# Antibody mutations at a tail collar domain

A glutamine on a helix sits at the heart of this site, touched by three antibody loops at once. It belongs to the target, the tail collar domain from Rivihabitans pingtungensis. All structures and binding outcomes here are computed predictions, untested by experiment.

Target: MEAFIGTIMPWAGNYVPQGWLACDGATYSFMQQSQFQALYAVIGNTYGGSSAAQTFAVPDLRGRVPMGAGNALRPGTVTTLSVGAGTTQLPALAVNYIICYNGLFPMRDD

Starting antibody Fv: VH: EVKLVESGEGLVKPGGSLKLSCAASGFTSRKYLMSWVRQTPEKRLDWVAYIMPGDSFIYYADTVKGRFTISRDNARNTLYLQMSSLKSEDTAMYYCTRTRFIRTAIVMDVWGTGTTVTVSS VL: DIVMTQSQKFMSTSVGDRVSVTCKASQNVNNLLAWYQQKSGQSPKVVIYSASKRFSGVPDRFTGSGSGTDFTLTISNVQSEDLAEYFCHQDFRGPYTFGGGTKLEIK

A model of the two together, with the target as the first chain:
């Protein structure tokens, strides 16, 4: 089963597989690195970069929890969550997140 | 059936203006990267301009930047190329293309029939 | 800009023969290389993409090979309908560029 370009998934491997990028907020030139142009067509500048500079960024999920987006919290918004009073801590396990740049191109509906 | 038909051919003097149209049928233009590619009398093919799916980004070749404007009317499913400050080296057959991504490849899978622009004194 | 060079402008062949059209990139384009066919009086059509992938409807006698800077389009068992000009095209780094073309003639 081949992934759609723009698919984000947790990844436990010790290297990023071919066709994927680490979700580390890095900026790419979609003109100078044309293998990323399809990914740019899917995610645009939602997570950074500028089309005037011919760049875009992948999400930065390092130290962050992805959450469902909607009208109240648009895609690409960085926010913080308040938890209890005092020193309450939530147990967490860090895994890498990766995004697909080489896969099936997702055609949009009209 | 998928089809692209260009129109707006003309003979113009240097410094003149011309607008080309490309009517798309059988598919929704907004879903695709659409482009203008020209073929000179010497048969050389050059990219002129393209517009990304959803109009998110527009590219112009350096040789036409500031003089040409690509645009698209999604209600009419039509691509345009507004040309101004025309030079003799703009003389070419202008093709409209539909381009899709096959994985990371950029594939011009549909070409129009072409329309001729001639710039001469 | 990446310059795509097709050193032979014209090639003659006979029906049934095997012919190879070459294309050299001025710098590495990985496998992001396409071949376009243009018959006289017609617009170009894609034949090969990603160096070696045949586009839908292209006969098996067309094969693409190469990577990096040196690429070849091979037509085995040439047919009269293969008379055309062939252009390579890189989509590795913008601005995307075409080769100068190679016109295939049947003698």

H: and L: mark the antibody's heavy and light chains, and unprefixed residues are the target's. Numbering is sequential along each chain. Each mutant is built on, and compared with, the running best, initially the starting antibody.

## Mutant 1

H:arginine 30 to methionine (CDR-H1) removes a positive charge near Arg108. L:glycine 94 to aspartate (CDR-L3) alters a residue that hydrogen-bonds to Met31, backbone to backbone.

The model expects a weaker binder. L:Asp94 keeps that bond and adds one to Gln37, while H:Met30 makes no lasting contact and H:Thr28 leaves Asp110. These contacts do not clearly explain the drop.

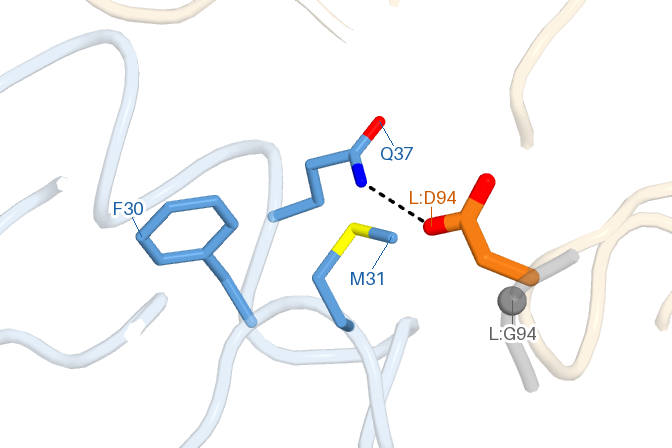
L:glycine 94 to aspartate near Met31 and Gln37, with the old side chain gray, the new one orange and the target blue. These views use one predicted model apiece and draw its polar contacts as dashes; only those that persist from model to model count as bonds in the text.

## Mutant 2

H:threonine 104 to valine (CDR-H3) changes a side chain lying against Gln35, Tyr101 and Asn102. L:phenylalanine 92 to tyrosine changes a residue whose backbone bonds to Ser34.

Predicted binding is about the same, and the running best stands. Both positions keep their contacts, so the threonine's hydroxyl seems dispensable.

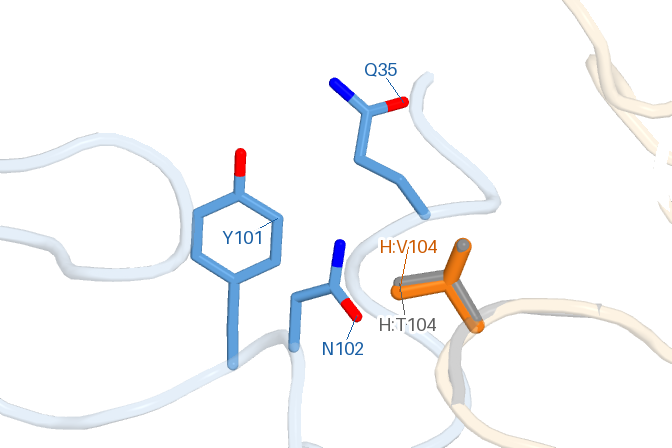
H:threonine 104 to valine beside Gln35, Tyr101 and Asn102.

## Mutant 3

The mutations are H:serine 56 to phenylalanine (CDR-H2), H:phenylalanine 101 to glutamine, L:arginine 93 to glutamate and L:tyrosine 96 to asparagine. H:Ser56 grazes Tyr40, and H:Phe101 rests on Gln37, Ala38, Ala41 and Phe105. L:Arg93 bonds to the Gln32 backbone, and L:Tyr96 to Ser34 and Gln37.

This mutant is far less likely to bind, by the model, which cannot place it reliably. Losing two central aromatic rings is a plausible cause.

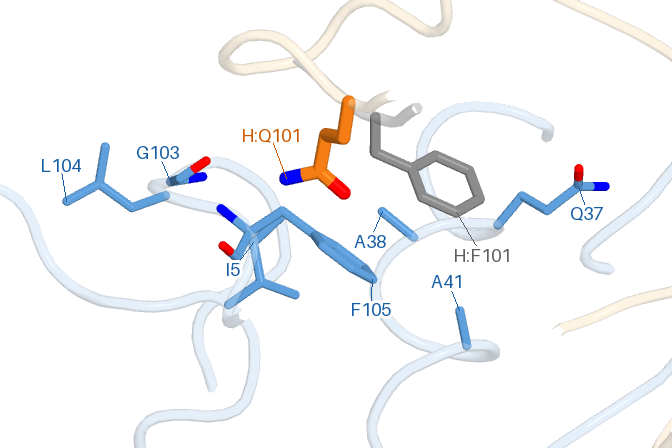
H:phenylalanine 101 to glutamine, overlaid on the earlier pose, near Gln37, Ala38, Ala41 and Phe105.

## Mutant 4

H:lysine 31 to asparagine replaces a residue touching Met107 and the Arg108 backbone. L:leucine 32 to phenylalanine (CDR-L1) replaces one with no stable contact. H:threonine 104 to valine and L:phenylalanine 92 to tyrosine recur.

The result is expected to be a stronger binder and becomes the running best, carrying all four forward. H:Asn31 hydrogen-bonds to Asp110 and the Asp109 backbone, and L:Phe32 reaches Gln35. Since the recurring pair was neutral before, one or both of these probably supply the gain.

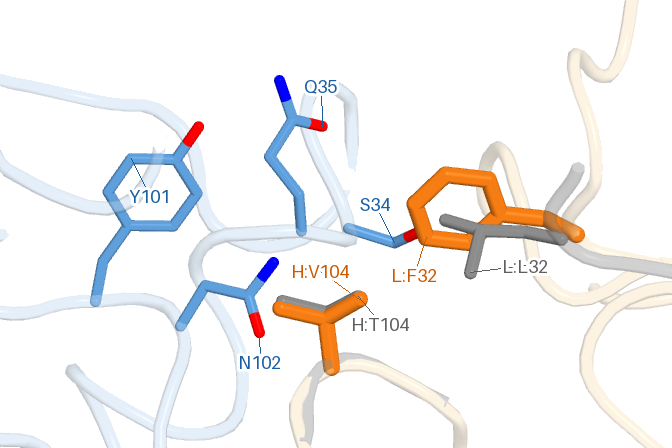
H:threonine 104 to valine and L:leucine 32 to phenylalanine, with Ser34, Gln35, Tyr101 and Asn102.

## Mutant 5

This mutant combines H:asparagine 31 to lysine, H:arginine 103 to tyrosine, L:phenylalanine 32 to serine and L:glycine 94 to asparagine. H:Arg103 forms a salt bridge with Glu2 and bonds to Asn102; the others touch Arg108 to Asp110, Gln35 and Met31, respectively.

Binding is predicted to weaken. H:Tyr103 hydrogen-bonds to Glu2 but cannot pair charges with it, and L:Ser32 falls short of Gln35. Either loss could contribute.

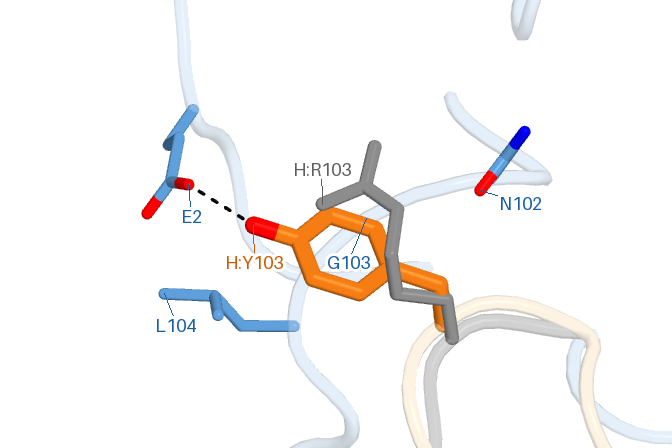
H:arginine 103 to tyrosine beside Glu2, Asn102, Gly103 and Leu104.

## Mutant 6

H:tyrosine 50 to proline removes a hydrogen bond to Gln37, and L:tyrosine 92 to phenylalanine restores the original ring by Ser34.

The model sees little difference, so neither is kept. H:Pro50 has no lasting contact, but H:Trp47 now meets Met31, perhaps compensating.

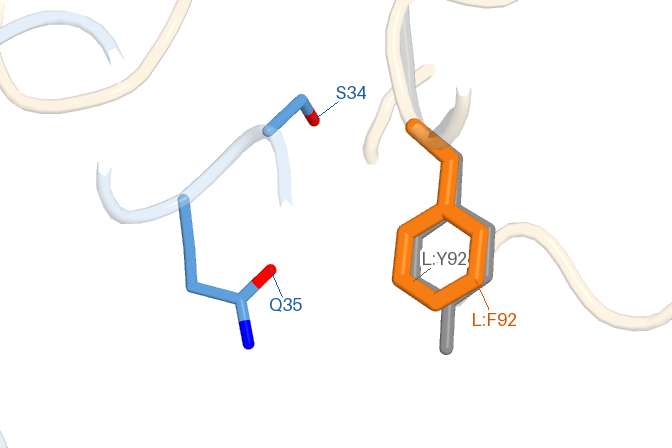
L:tyrosine 92 to phenylalanine near Ser34 and Gln35.

## Mutant 7

H:arginine 103 to glycine and H:valine 104 to proline alter the pair facing Glu2, Gln35, Tyr101 and Asn102. They accompany H:threonine 28 to asparagine, against Asp110, and L:tyrosine 92 to phenylalanine, by Ser34.

A weaker binder is expected. H:Gly103 only brushes the target and H:Pro104 loses Tyr101, so a looser hold by CDR-H3 is the likely cost.

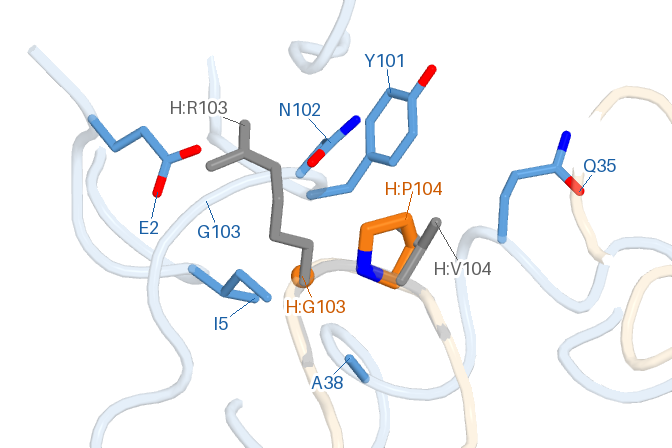
H:arginine 103 to glycine and H:valine 104 to proline, with Glu2, Gln35, Tyr101 and Asn102.

## Mutant 8

The same pair changes by H:arginine 103 to leucine and H:valine 104 to tyrosine. L:arginine 93 to glutamine and L:glycine 94 to asparagine alter residues touching Gln32 and Met31.

The modelled chance of binding falls sharply. H:Leu103 touches only Gly103, giving up the salt bridge and hydrogen bonds. H:Tyr104 keeps valine's partners, though its bulk may shift the loop, as H:Phe101 loses Ala41.

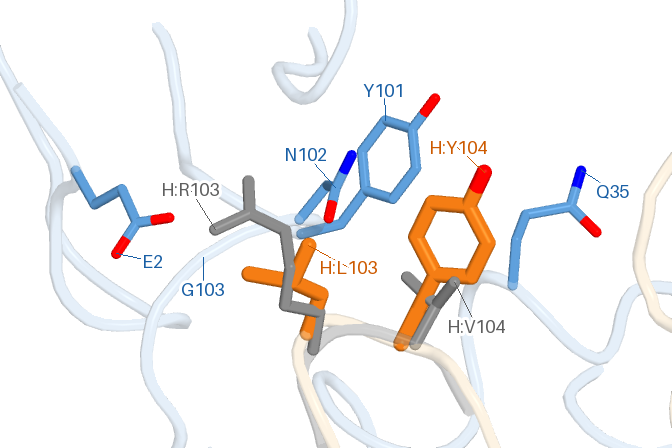
H:arginine 103 to leucine and H:valine 104 to tyrosine, with Glu2, Gln35, Tyr101 and Asn102.

## Mutant 9

H:glycine 54 to aspartate adds a charge at a CDR-H2 position with no stable contact. L:aspartate 91 to tyrosine changes a residue whose backbone bonds to Ser34.

By the model, this mutant is more likely to bind, and both mutations enter the running best. H:Asp54 forms a salt bridge with Arg108, which also gains a bond from H:Asn31. L:Tyr91 keeps the backbone bond. The charge pair is the most visible explanation, but neither mutation is tested alone.

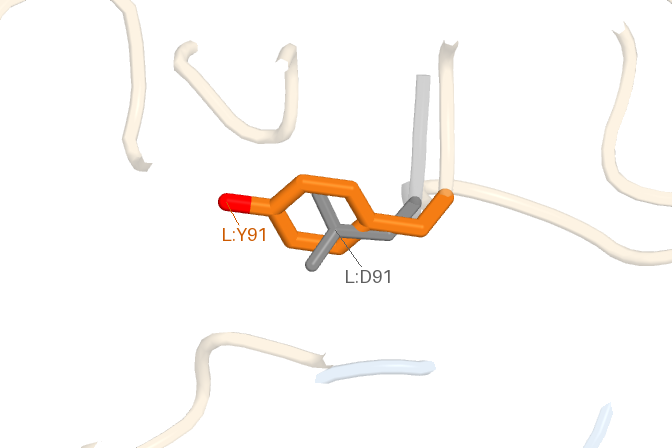
L:aspartate 91 to tyrosine, with no target residue close enough to draw.

## Mutant 10

H:phenylalanine 101 to histidine changes the ring on the Gln37 helix. L:tyrosine 92 to tryptophan, L:arginine 93 to proline and L:glycine 94 to aspartate rewrite the stretch that bonds to Ser34, Gln32 and Met31.

It is expected to be a much weaker binder. H:His101 loses Gln37 and Ala41, and all three light-chain positions lose their hydrogen bonds, possibly because proline reshapes the loop.

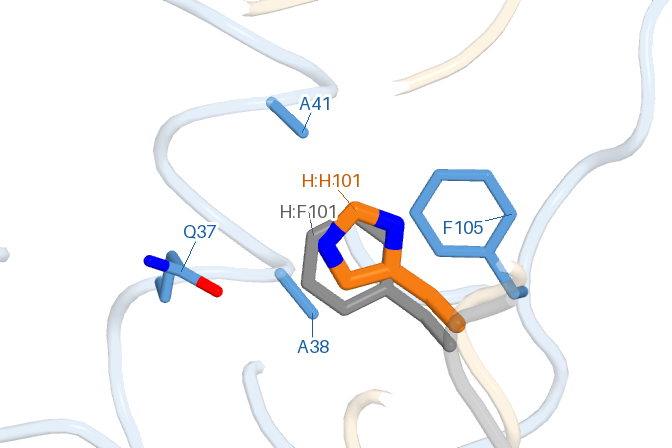
H:phenylalanine 101 to histidine, with Gln37, Ala38, Ala41 and Phe105.

## Mutant 11

H:phenylalanine 101 to valine and L:tyrosine 96 to histidine shrink two residues that meet Gln37, one by packing and one by a hydrogen bond.

Predicted binding drops steeply. H:Val101 touches only Phe105, and L:His96 retains only its Ser34 bond. Both appear too short to reach Gln37.

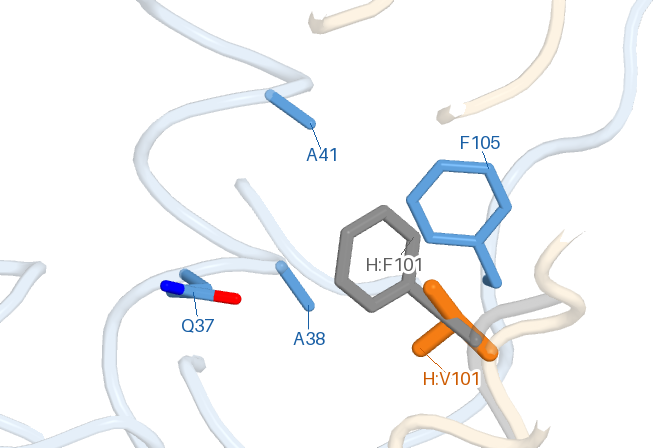
H:phenylalanine 101 to valine, with Gln37, Ala38, Ala41 and Phe105.

## Mutant 12

H:arginine 30 to lysine and H:aspartate 54 to glycine alter the like charge and the salt bridge at Arg108. H:valine 104 to alanine trims the side chain on Tyr101, and L:tyrosine 92 to phenylalanine recurs by Ser34.

The model rates binding less likely. The salt bridge, the bond from H:Asn31 to Arg108 and the packing on Tyr101 all disappear, and they may share the cost.

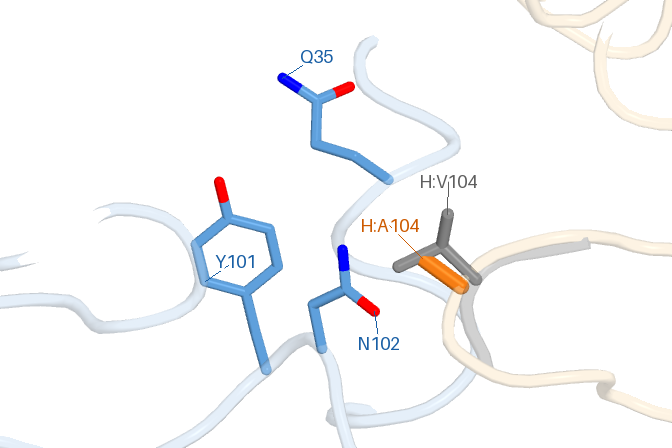
H:valine 104 to alanine near Gln35, Tyr101 and Asn102.

## Mutant 13

The mutations are H:aspartate 54 to tyrosine, H:tyrosine 59 to tryptophan, L:phenylalanine 32 to glutamate and L:arginine 93 to glycine. The old residues touch Arg108, Met31, Ser34 with Gln35, and Gln32, respectively.

A far weaker binder is predicted. H:Trp59 keeps Met31, but H:Tyr54 trades the salt bridge for a hydrogen bond and packing. L:Glu32 and L:Gly93 scarcely reach the target, which probably loosens the light chain's grip.

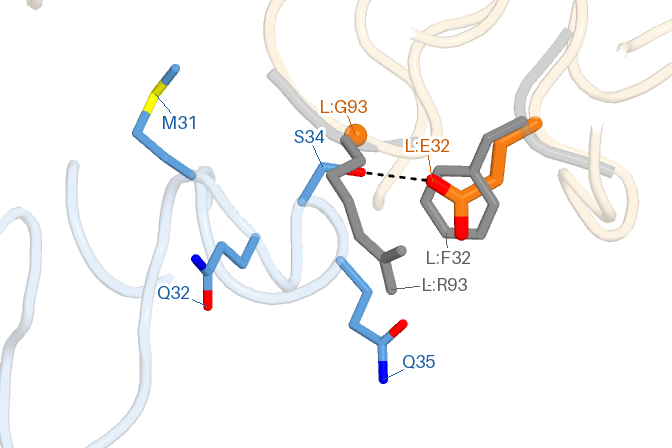
L:arginine 93 to glycine and L:phenylalanine 32 to glutamate, with Met31, Gln32, Ser34 and Gln35.

## Mutant 14

H:threonine 28 to asparagine and H:asparagine 31 to lysine replace residues bonding to Arg108, Asp109 and Asp110. L:tyrosine 91 to glutamate and L:arginine 93 to leucine replace residues bonding to Ser34 and Gln32.

Binding becomes much less likely in the model. H:Lys31 gains a salt bridge with Asp110, but H:Asn28, L:Leu93 and the unchanged L:Gly94 lose their hydrogen bonds. One new charge pair apparently cannot offset the rest.

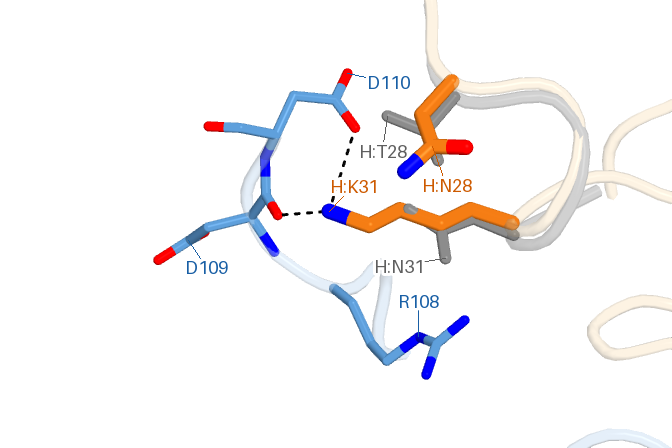
H:asparagine 31 to lysine and H:threonine 28 to asparagine, beside Arg108, Asp109 and Asp110.

## Mutant 15

H:arginine 30 to lysine, near Arg108, and L:arginine 93 to lysine, on Gln32, both preserve positive charge.

Expected binding is essentially level, and the running best stays. L:Lys93 lies against Gln32 without arginine's hydrogen bond, suggesting that this bond is dispensable.

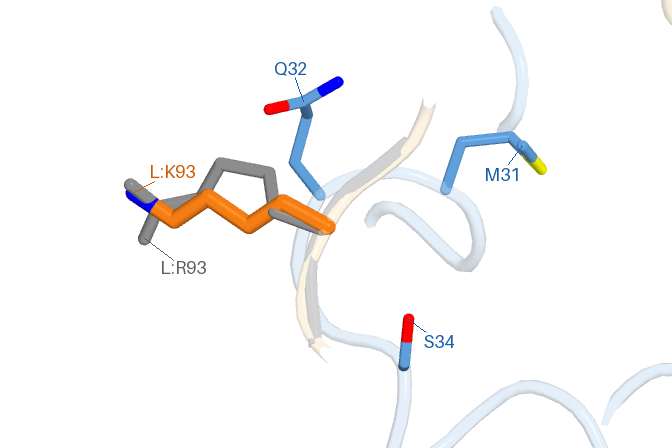
L:arginine 93 to lysine near Met31, Gln32 and Ser34.

## Mutant 16

This mutant has H:asparagine 31 to alanine, H:phenylalanine 101 to serine, H:arginine 103 to histidine and L:tyrosine 92 to threonine. The old residues engage Arg108, the Gln37 helix, Glu2 and Ser34, respectively.

The prediction is a much weaker binder. H:Ser101 leaves the helix, H:His103 loses Glu2, H:Ala31 makes no hydrogen bonds and L:Thr92 keeps just one. The damage probably adds up across loops.

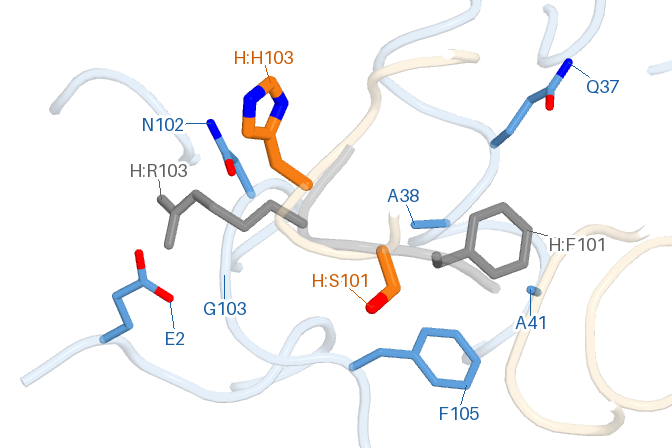
H:arginine 103 to histidine and H:phenylalanine 101 to serine, with Glu2, Gln37, Asn102 and Phe105.

## Mutant 17

H:phenylalanine 57 to leucine replaces a ring set among Phe30, Met31, Tyr40, Ser51 and Gln54. L:tyrosine 96 to threonine replaces one touching Met31, Ser34 and Gln37.

This mutant is expected to bind more weakly. H:Leu57 loses Met31 and Gln54, and L:Thr96 makes no stable contact, so both seem too small.

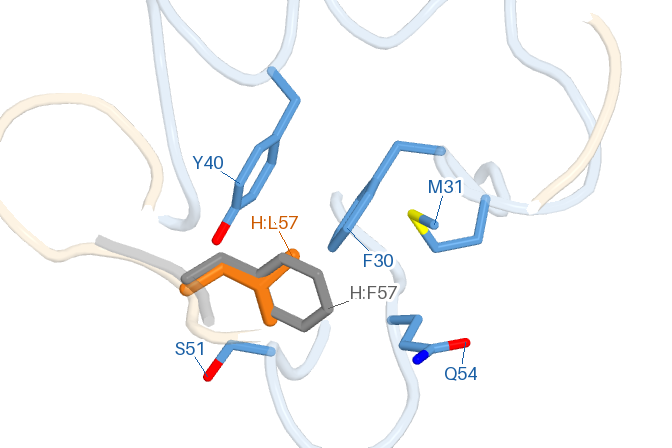
H:phenylalanine 57 to leucine among Phe30, Met31, Tyr40, Ser51 and Gln54.

## The overall best

Mutant 9 is the overall best, predicted to be a far stronger binder than the start, with a confidently modelled interface. It carries H:Asn31, H:Asp54, H:Val104, L:Phe32, L:Tyr91 and L:Tyr92.

Final sequence: VH: EVKLVESGEGLVKPGGSLKLSCAASGFTSRNYLMSWVRQTPEKRLDWVAYIMPDDSFIYYADTVKGRFTISRDNARNTLYLQMSSLKSEDTAMYYCTRTRFIRVAIVMDVWGTGTTVTVSS VL: DIVMTQSQKFMSTSVGDRVSVTCKASQNVNNFLAWYQQKSGQSPKVVIYSASKRFSGVPDRFTGSGSGTDFTLTISNVQSEDLAEYFCHQYYRGPYTFGGGTKLEIK

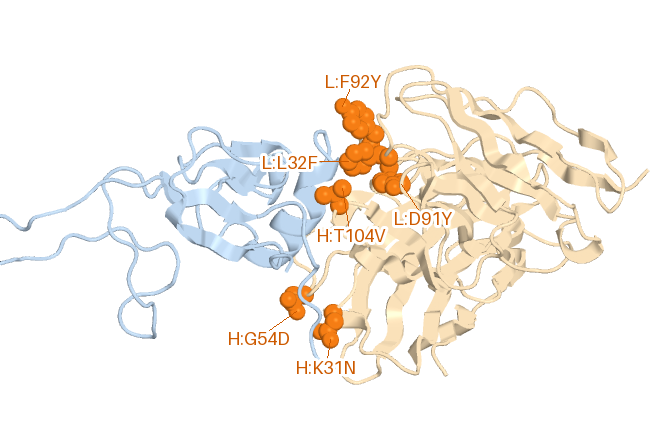
The final complex, target pale blue and binder pale orange, with side chains that differ from the start as orange spheres.

## What this target wants

The predictions favor large aromatics around the Gln37 helix: H:Phe101 on its face, L:Tyr96 bonding to Ser34 and Gln37, H:Phe57 by Tyr40, and L:Phe32 on Gln35. They also favor complementary charges, H:Arg103 for Glu2 and H:Asp54 for Arg108, with H:Asn31 bonding to Arg108 and Asp109. Most mutations come in groups, so individual roles remain inferences.

CDR-L3 binds largely through its backbone in the model, and does best with glycine at L:94 and arginine or lysine at L:93. Threonine or valine suits H:104, and phenylalanine or tyrosine suits L:92. The predictions argue against shrinking H:Phe101, L:Tyr96 or L:Phe32, removing either salt bridge, or putting proline or glycine at L:93.